# A nanobody against an Acinetobacter DUF4116 protein

The target was a DUF4116 domain-containing protein from Acinetobacter kyonggiensis.

Target sequence: MALRKDGMAIRDILNPTSSMCLMAIENNPMSIQFIDNPSKDLCEYAVKLRPYAIQYIDVYYEDLWMKAVEQRAYVIQFLKEYSEKILKYALHCNPLSLKYIKKEFQSEVIINFALSKDATMKKYIR

Starting nanobody, numbered sequentially along the chain: DVQLVESGGGLVQPGGSLRLSCAASESIISKNNIAWYRQGPGEQRELVAVILVGGDTVYADSVKGRFTISRDNAKNMVYLLMSNLRPEDTAVYYCNRPGSDPWGQGTQVTVSS

Computed backbone of the complex, before any changes:
């Protein structure tokens, strides 16, 4: 159907079935932005296919953030609330993540952790 | 142009079980997400279940709790174990890599009293 070829078309479907949502995400994981109150399973599918889909998932799931960061540390830029655990995990996976961590999340603890991994990261302190 | 081959369909009574098999080359089964789809008479093909490379599974709500998708890399197989079958599960079942063409022949599942 059309969702297999254009997952963003789900925006035009009233009360889509779970099968439609899965097919839309299969085609384009960013289509999750048009799914109202997506189940955790749908969120996990979207993020597994494309970690950047995490930016459109409003409910905070710590385990999903850990998986998203592990796949692509730079998704840390979309973190909405301070989490020492997630921020440290992003820096563990890739110290260059400091470049994408919001100024308000660059606490002394986070900065010290980043520099312990790679001292050259000091140029990304804000 | 690698083809996935479906098998294991048949006629079953409501409440019964079947296990469908999806066979392909080692690299296809082990290195790809594999999904099962179905198409009922006069209906559009719908996604039923998917197994990701890492082993995570996702199901359509209509089959959650009754169907189980699994992967056996040693045998180069993906399976769909269907339990507590209902007449509305009657369809041709297909396996494929998400987003890929072409489709195989599929395997017919008929649930009828």
């Amino acid at each position: 159907m059309a969702l297999r070829k254009d997952g963003m078309a789900i925006r035009d479907i009233l009360n889509p079935t779970s099968s439609m949502c899965l097919m839309a995400i299969e085609n384009n994981p960013m289509s999750i932005q048009f799914i109202d109150n997506p189940s955790k399973d749908l969120c996990e599918y979207a993020v597994k296919l494309r970690p950047y889909a995490i930016q459109y998932i409003d409910v905070y799931y710590e385990d999903l953030w850990m998986k998203a960061v592990e796949q692509r540390a730079y998704v840390i830029q979309f973190l909405k609330e301070y989490s020492e655990k997630i921020l440290k995990y992003a820096l563990h996976c890739n110290p260059l993540s400091l470049k994408y961590i919001k100024k308000e999340f660059q606490s002394e603890v986070i900065i010290n952790f980043a520099l312990s991994k790679d001292a050259t990261m000091k140029k990304y302190i804000r | 142009d690698v083809q996935l081959v479906e098998s294991g369909g048949g006629l079953v009574q409501p409440g019964g079980s079947l296990r469908l098999s999806c066979a392909a080359s080692e690299s296809i089964i082990s290195k790809n997400n594999i999904a099962w789809y179905r198409q009922g008479p006069g209906e559009q093909r719908e996604l039923v279940a998917v197994i990701l490379v890492g082993g995570d599974t996702v199901y359509a709500d209509s089959v959650k709790g009754r169907f189980t998708i699994s992967r056996d890399n040693a045998k180069n197989m993906v399976y769909l174990l269907m339990s507590n079958l209902r007449p509305e599960d009657t369809a041709v079942y297909y396996c494929n890599r998400p987003g890929s063409d072409p489709w195989g022949q599929g395997t017919q599942v008929t649930v009828s009293s």

All structures and binding effects here are model predictions, and experiments might show something different.

## CDR1 and CDR2

Round 1 made two mutations in the nanobody, A35->G in CDR1 and D56->L in CDR2. A35 had no lasting contact with the target, and D56 only grazed the target's K67. The variant scored above the starting design and became the parent sequence. G35 also stayed out of contact, but L56 lay against the target's E44 and K48. Leucine probably suited the hydrocarbon stems of these charged residues better than an aspartate, which E44 could repel, although the two mutations were not tested separately.

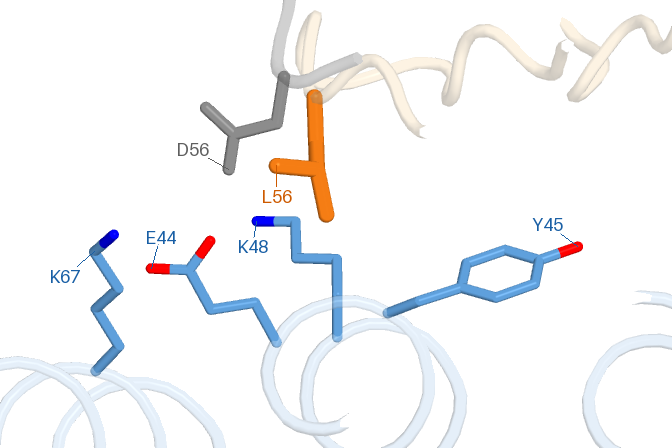
D56->L, with the old side chain in gray, the new one in orange, and target residues E44, Y45, K48 and K67 in blue. Dashes in these pictures mark polar contacts in a single prediction; some don't hold up in repeat predictions, and the text doesn't count them.

Round 2 introduced V50->T, at a CDR2 position resting on the target's Y45. The mutation was predicted to strengthen binding and was kept. T50 still met Y45, while elsewhere the nanobody's R45 and W103 reached target M1 and its R97 formed a backbone hydrogen bond with target R4. Nanobody Y37 and L56 lost their packing against E26 and E44, respectively. Threonine keeps valine's branched shape while adding a hydroxyl, so the benefit may have come from a small resettling of the interface.

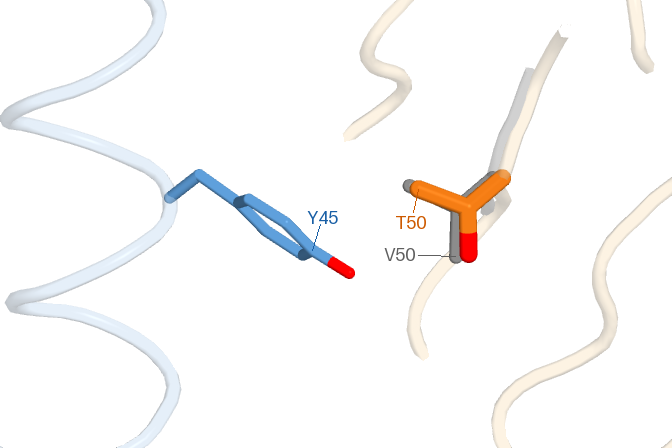
V50->T beside the target's Y45.

## CDR3 and the target's R4, K5 and E26

Round 3 combined P98->H, S100->G and D101->E. In the parent sequence, P98 leaned on the target's E26, S100 had a backbone hydrogen bond with R4, and D101 formed a salt bridge with K5. The variant was superior by the score, and all three mutations were carried forward.

H98 touched the target's Y45 as well as E26, while G100 and E101 preserved their predecessors' interactions. Nanobody G99 gained a backbone hydrogen bond with E26, and the Y37 and L56 contacts lost in round 2 returned. Histidine's broad ring, glycine's flexibility and glutamate's longer reach could each have helped to seat the loop.

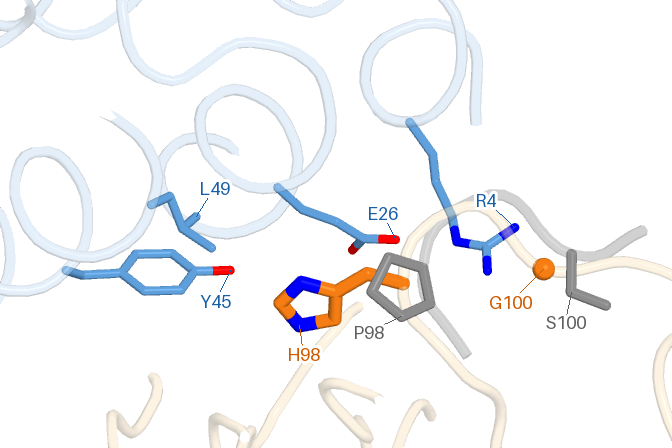
P98->H and S100->G, with target residues R4, E26, Y45 and L49.

## Across the binding loops

Round 4 tried Y59->H, R97->Y and E101->P. Y59 brushed the target's L22, R97 had its backbone hydrogen bond with R4, and E101 paired with K5. The variant scored far below the parent sequence, and the model could not place it reliably on the target. Proline removes the charge needed for the salt bridge and constrains the backbone, making it a plausible cause, though not an isolated one.

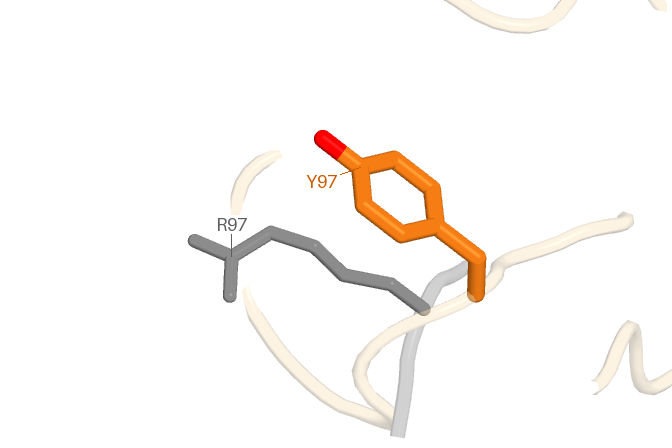
R97->Y, with no target residue near enough to be drawn.

In round 5, the mutations were N33->D, V58->I and G99->T. N33 skimmed the target's L49, V58 sat against L22 and Y45, and the G99 backbone bonded to E26. By the model, this design was much less likely to bind, and its position was uncertain. Extra bulk at 58 or a branched side chain at 99 may have spoiled a close fit; the new charge at 33 could also have contributed.

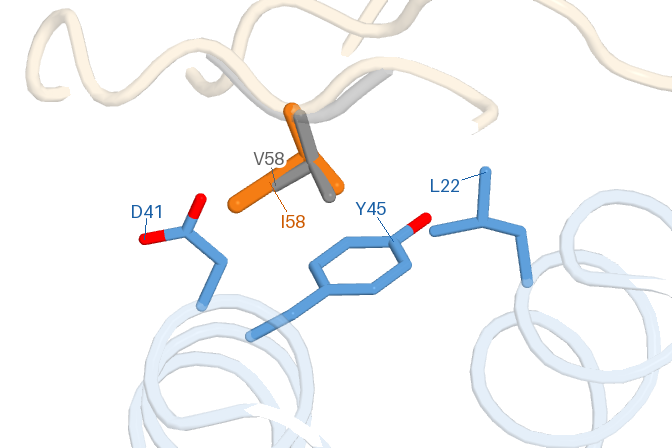
V58->I among the target's L22, D41 and Y45.

Round 6 made only L56->K, replacing the leucine that lay on the target's E44 and K48. This was expected to reduce affinity sharply, and no dependable binding geometry emerged. A lysine might seem a natural partner for E44, but it would also bring a positive charge near K48, and its flexible chain may have replaced leucine's compact surface poorly.

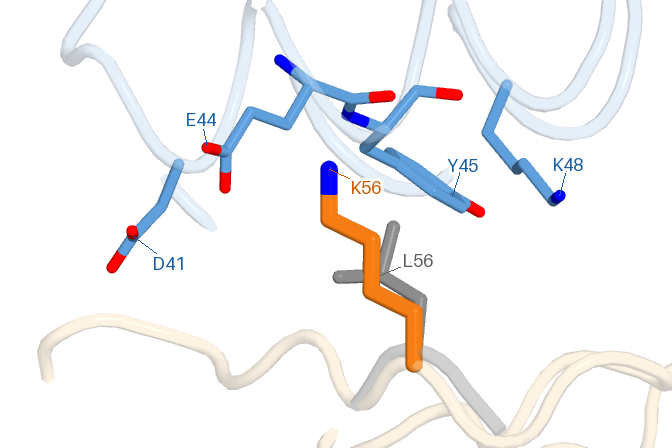
L56->K overlaid on the parent's pose, near target residues D41, E44, Y45 and K48.

Round 7 brought together T50->M, N96->D and H98->K. T50 contacted the target's Y45, N96 lightly touched R4, and H98 spanned E26 and Y45. The result was greatly inferior by the score, with no trustworthy model of the complex. On paper, the new charges complemented R4 and E26. Any such benefit was perhaps outweighed by changing the shapes of two side chains that met Y45.

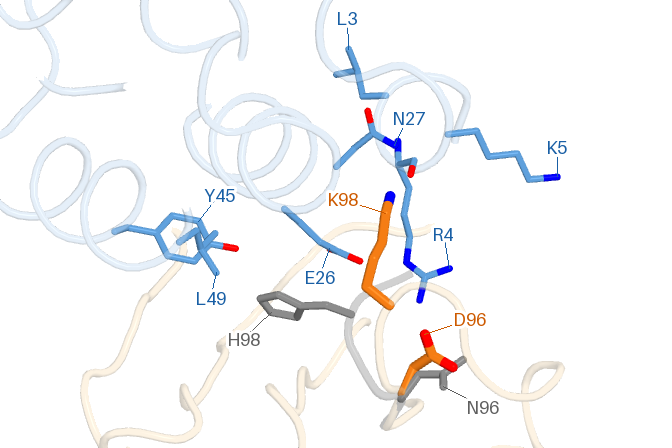
H98->K and N96->D superimposed on the parent's pose, with target residues including R4, K5, E26 and Y45.

## CDR2 beside the target's E44, Y45 and K48

Round 8 tested L56->N at the contact with target E44 and K48. The mutation was predicted to weaken binding substantially. N56 no longer reached E44 and scarcely met K48. Nanobody Y37 also lost its packing with R4, L52 its contact with L49, and E101 its salt bridge with K5. Asparagine resembles leucine in outline but is polar, which suggests that a nonpolar surface here helped to steady the wider interface.

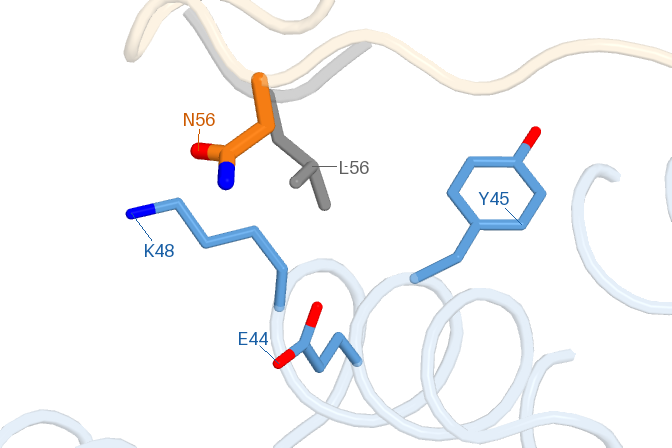
L56->N next to the target's E44, Y45 and K48.

Round 9 paired L56->I with E101->L, altering both the contact with target E44 and K48 and the salt bridge with K5. The pair scored well below the parent sequence. I56 retained only K48, and L101 found no stable partner. Nanobody Y37 lost its hydrogen bond with R4 and its packing on E26, and the G99 backbone let go of E26. Isoleucine's different branching and the missing charge may both have mattered.

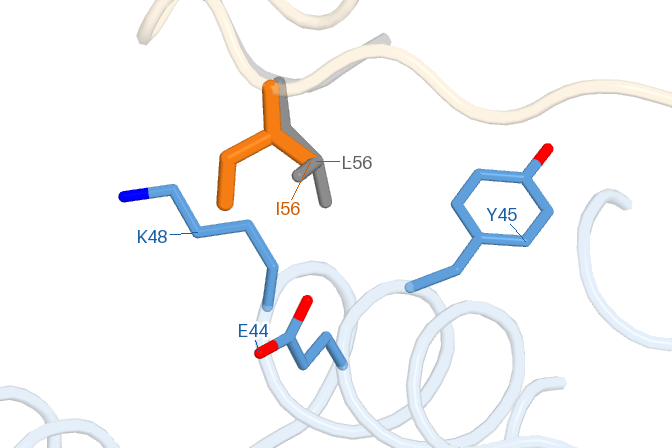
L56->I with target residues E44, Y45 and K48.

Round 10 restored valine with T50->V and added L52->Y. Both old residues touched the target's Y45, and L52 also reached K48 and L49. The model judged this variant far less likely to bind and could not settle on an arrangement. Valine had been compatible with a defined interface early on, so crowding by the larger tyrosine was the likelier explanation, although round 2 had also favored threonine at 50.

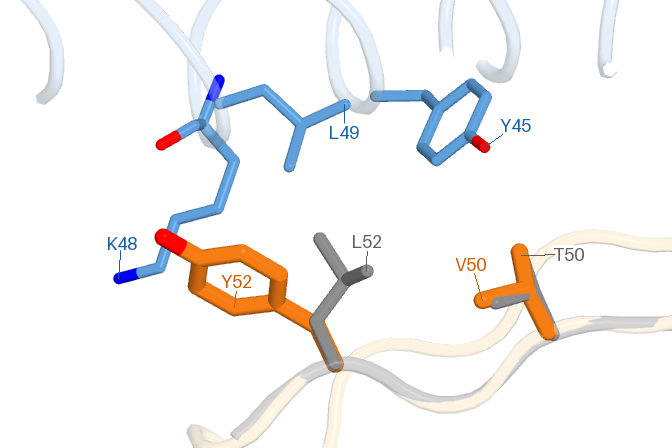
L52->Y and T50->V laid onto the parent's pose, beside target residues Y45, K48 and L49.

## The CDR3 and CDR2 contacts

Round 11 introduced Y59->Q, R97->S and E101->R. The original residues had, respectively, a marginal contact with target L22, a backbone hydrogen bond with R4 and a salt bridge with K5. A large reduction in affinity was expected. Q59 and S97 kept the earlier interactions, but R101 made no persistent contact. Nanobody Y37 and G99 lost packing and a backbone bond, respectively, with E26, and L56 left E44. Reversing the charge opposite K5 was the most likely, though unproven, cause.

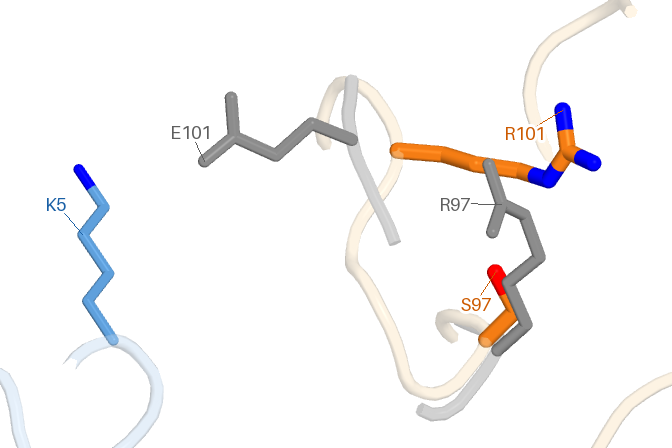
R97->S and E101->R, shown with the target's K5.

Round 12 changed a single residue, T50->H, against the target's Y45. The variant fell far below the parent sequence by the score and could not be positioned with confidence. Histidine can stack with tyrosine, but its ring probably needed more room than this site offered.

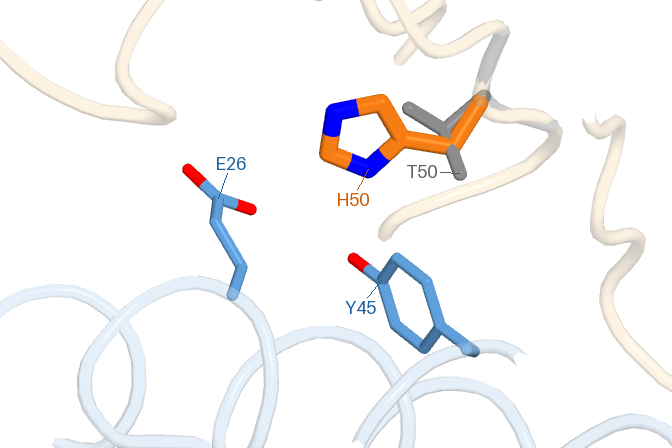
T50->H overlaid on the parent's pose, near the target's E26 and Y45.

Round 13 combined L52->Q, L56->T and G99->I. The two leucines together covered target E44, Y45, K48 and L49, while the G99 backbone bonded to E26. Binding was predicted to weaken greatly, and the orientation of the nanobody was unresolved. The mutations made the CDR2 surface more polar and put a bulky branch into CDR3, either of which could have been responsible.

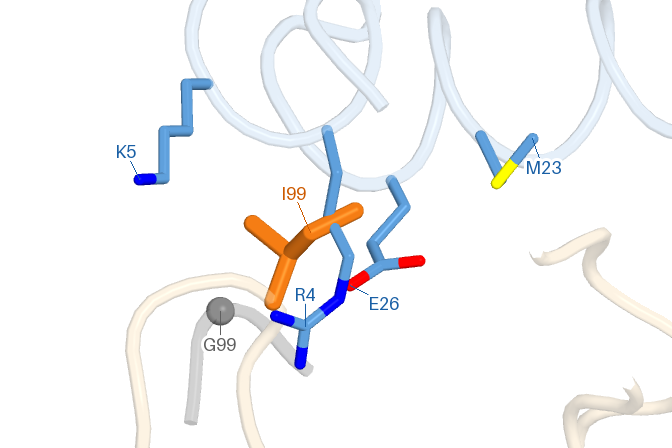
G99->I superimposed on the parent's pose, with target residues R4, K5, M23 and E26.

In round 14, T50->A shortened the side chain that met the target's Y45. By the model, the variant was much less likely to bind, and it had no well-defined placement. Alanine was unlikely to crowd anything, so it may instead have left a gap. Taken with round 12, this suggested a site with narrow size requirements.

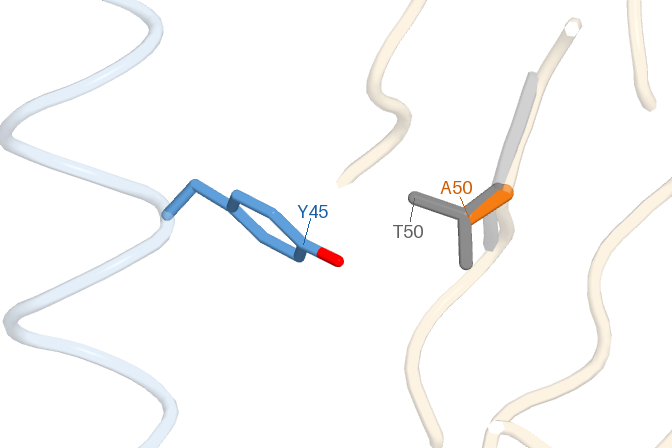
T50->A laid onto the parent's pose, beside the target's Y45.

Round 15 tried T50->L, L56->Y and Y59->L. T50 rested on target Y45, L56 on E44 and K48, and Y59 at the fringe of L22. The design was markedly inferior by the score, and the predicted complex was unreliable. Larger residues at 50 and 56 may have held CDR2 away from the target helix, though their effects could not be separated from the change at 59.

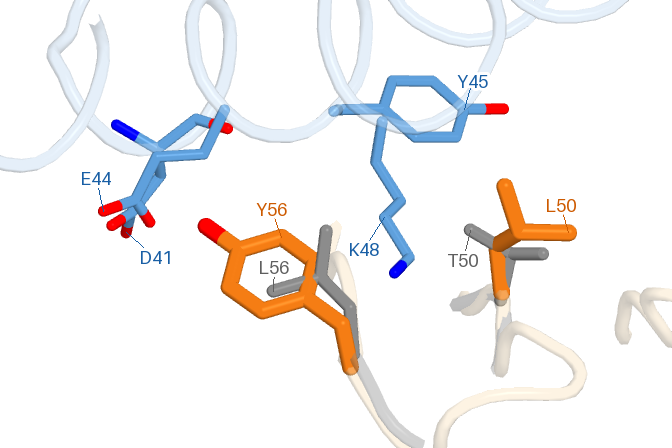
L56->Y and T50->L overlaid on the parent's pose, with target residues D41, E44, Y45 and K48.

Round 16 made G99->Y, at the glycine whose backbone bonded to the target's E26. The mutation was expected to reduce affinity considerably. Y99 nevertheless formed hydrogen bonds with the backbone of target E26 and N27 and lay against N27, while nanobody Y37 lost its hydrogen bond with R4. These contacts did not readily explain so large a drop. The loop may have depended on a conformation that glycine adopts more easily.

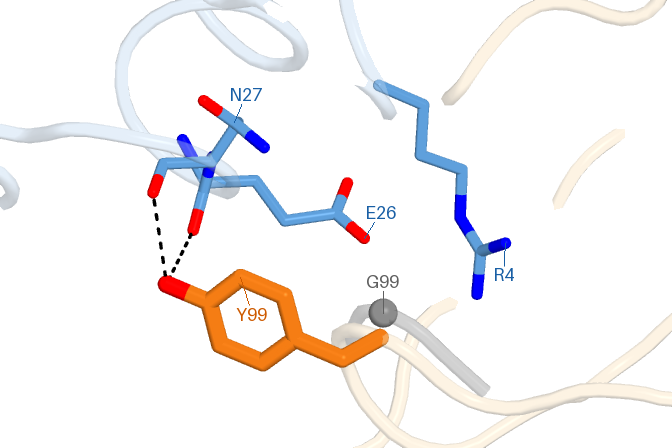
G99->Y near the target's R4, E26 and N27.

Round 17 paired T50->N with N96->R. T50 touched the target's Y45, and N96 made only glancing contact with R4. The variant scored far below the parent sequence, without a credible binding geometry. Asparagine is polar like threonine but lacks its methyl group and shape, and arginine could have been repelled by R4. Neither explanation was tested alone.

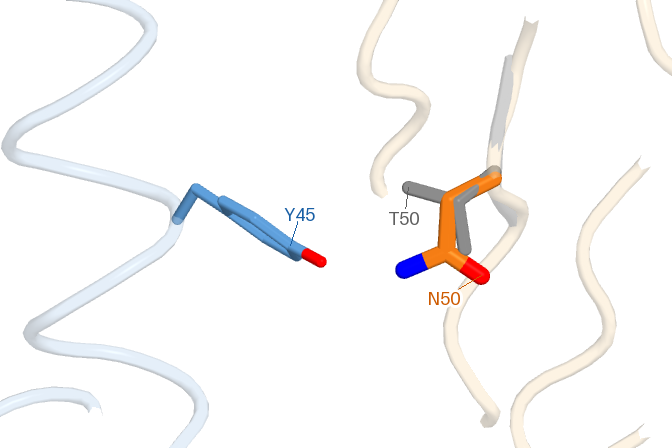
T50->N superimposed on the parent's pose, next to the target's Y45.

## What the target asks of a binder

The best design was the one from round 3, carrying A35->G, V50->T, D56->L, P98->H, S100->G and D101->E. It scored far above the starting nanobody, and its interface was predicted with confidence.

Final sequence: DVQLVESGGGLVQPGGSLRLSCAASESIISKNNIGWYRQGPGEQRELVATILVGGLTVYADSVKGRFTISRDNAKNMVYLLMSNLRPEDTAVYYCNRHGGEPWGQGTQVTVSS

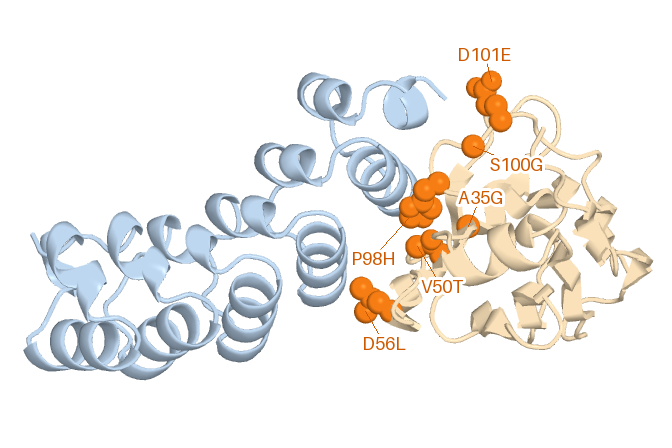
The final complex, with the target in pale blue, the nanobody in pale orange, and side chains that differ from the start as orange spheres.

The predictions favored a closely fitted cover over the target's Y45, supplied by nanobody T50, L52, V58 and H98. Threonine was preferred at 50, where valine, alanine and histidine each fared worse in single-mutation comparisons. At 56 they favored leucine, apparently as a nonpolar partner for the stems of target E44 and K48.

In CDR3, they favored glycine at 99 and an acidic residue at 101 facing target K5, with R97 and G100 making backbone hydrogen bonds to R4. The framework also contributed, although its contacts were never mutated. Nanobody Y37 bonded to target R4 and E26, W103 met R4, L47 covered L22 and M23, and K64 paired with D41, while E46, A60 and D61 lay along S18 and S19.

The predictions argued against changing the size of residue 50, placing lysine or asparagine at 56, and adding bulk at 99. Replacing L52 or removing the negative charge at 101 also looked unfavorable, though those changes were only seen alongside other mutations.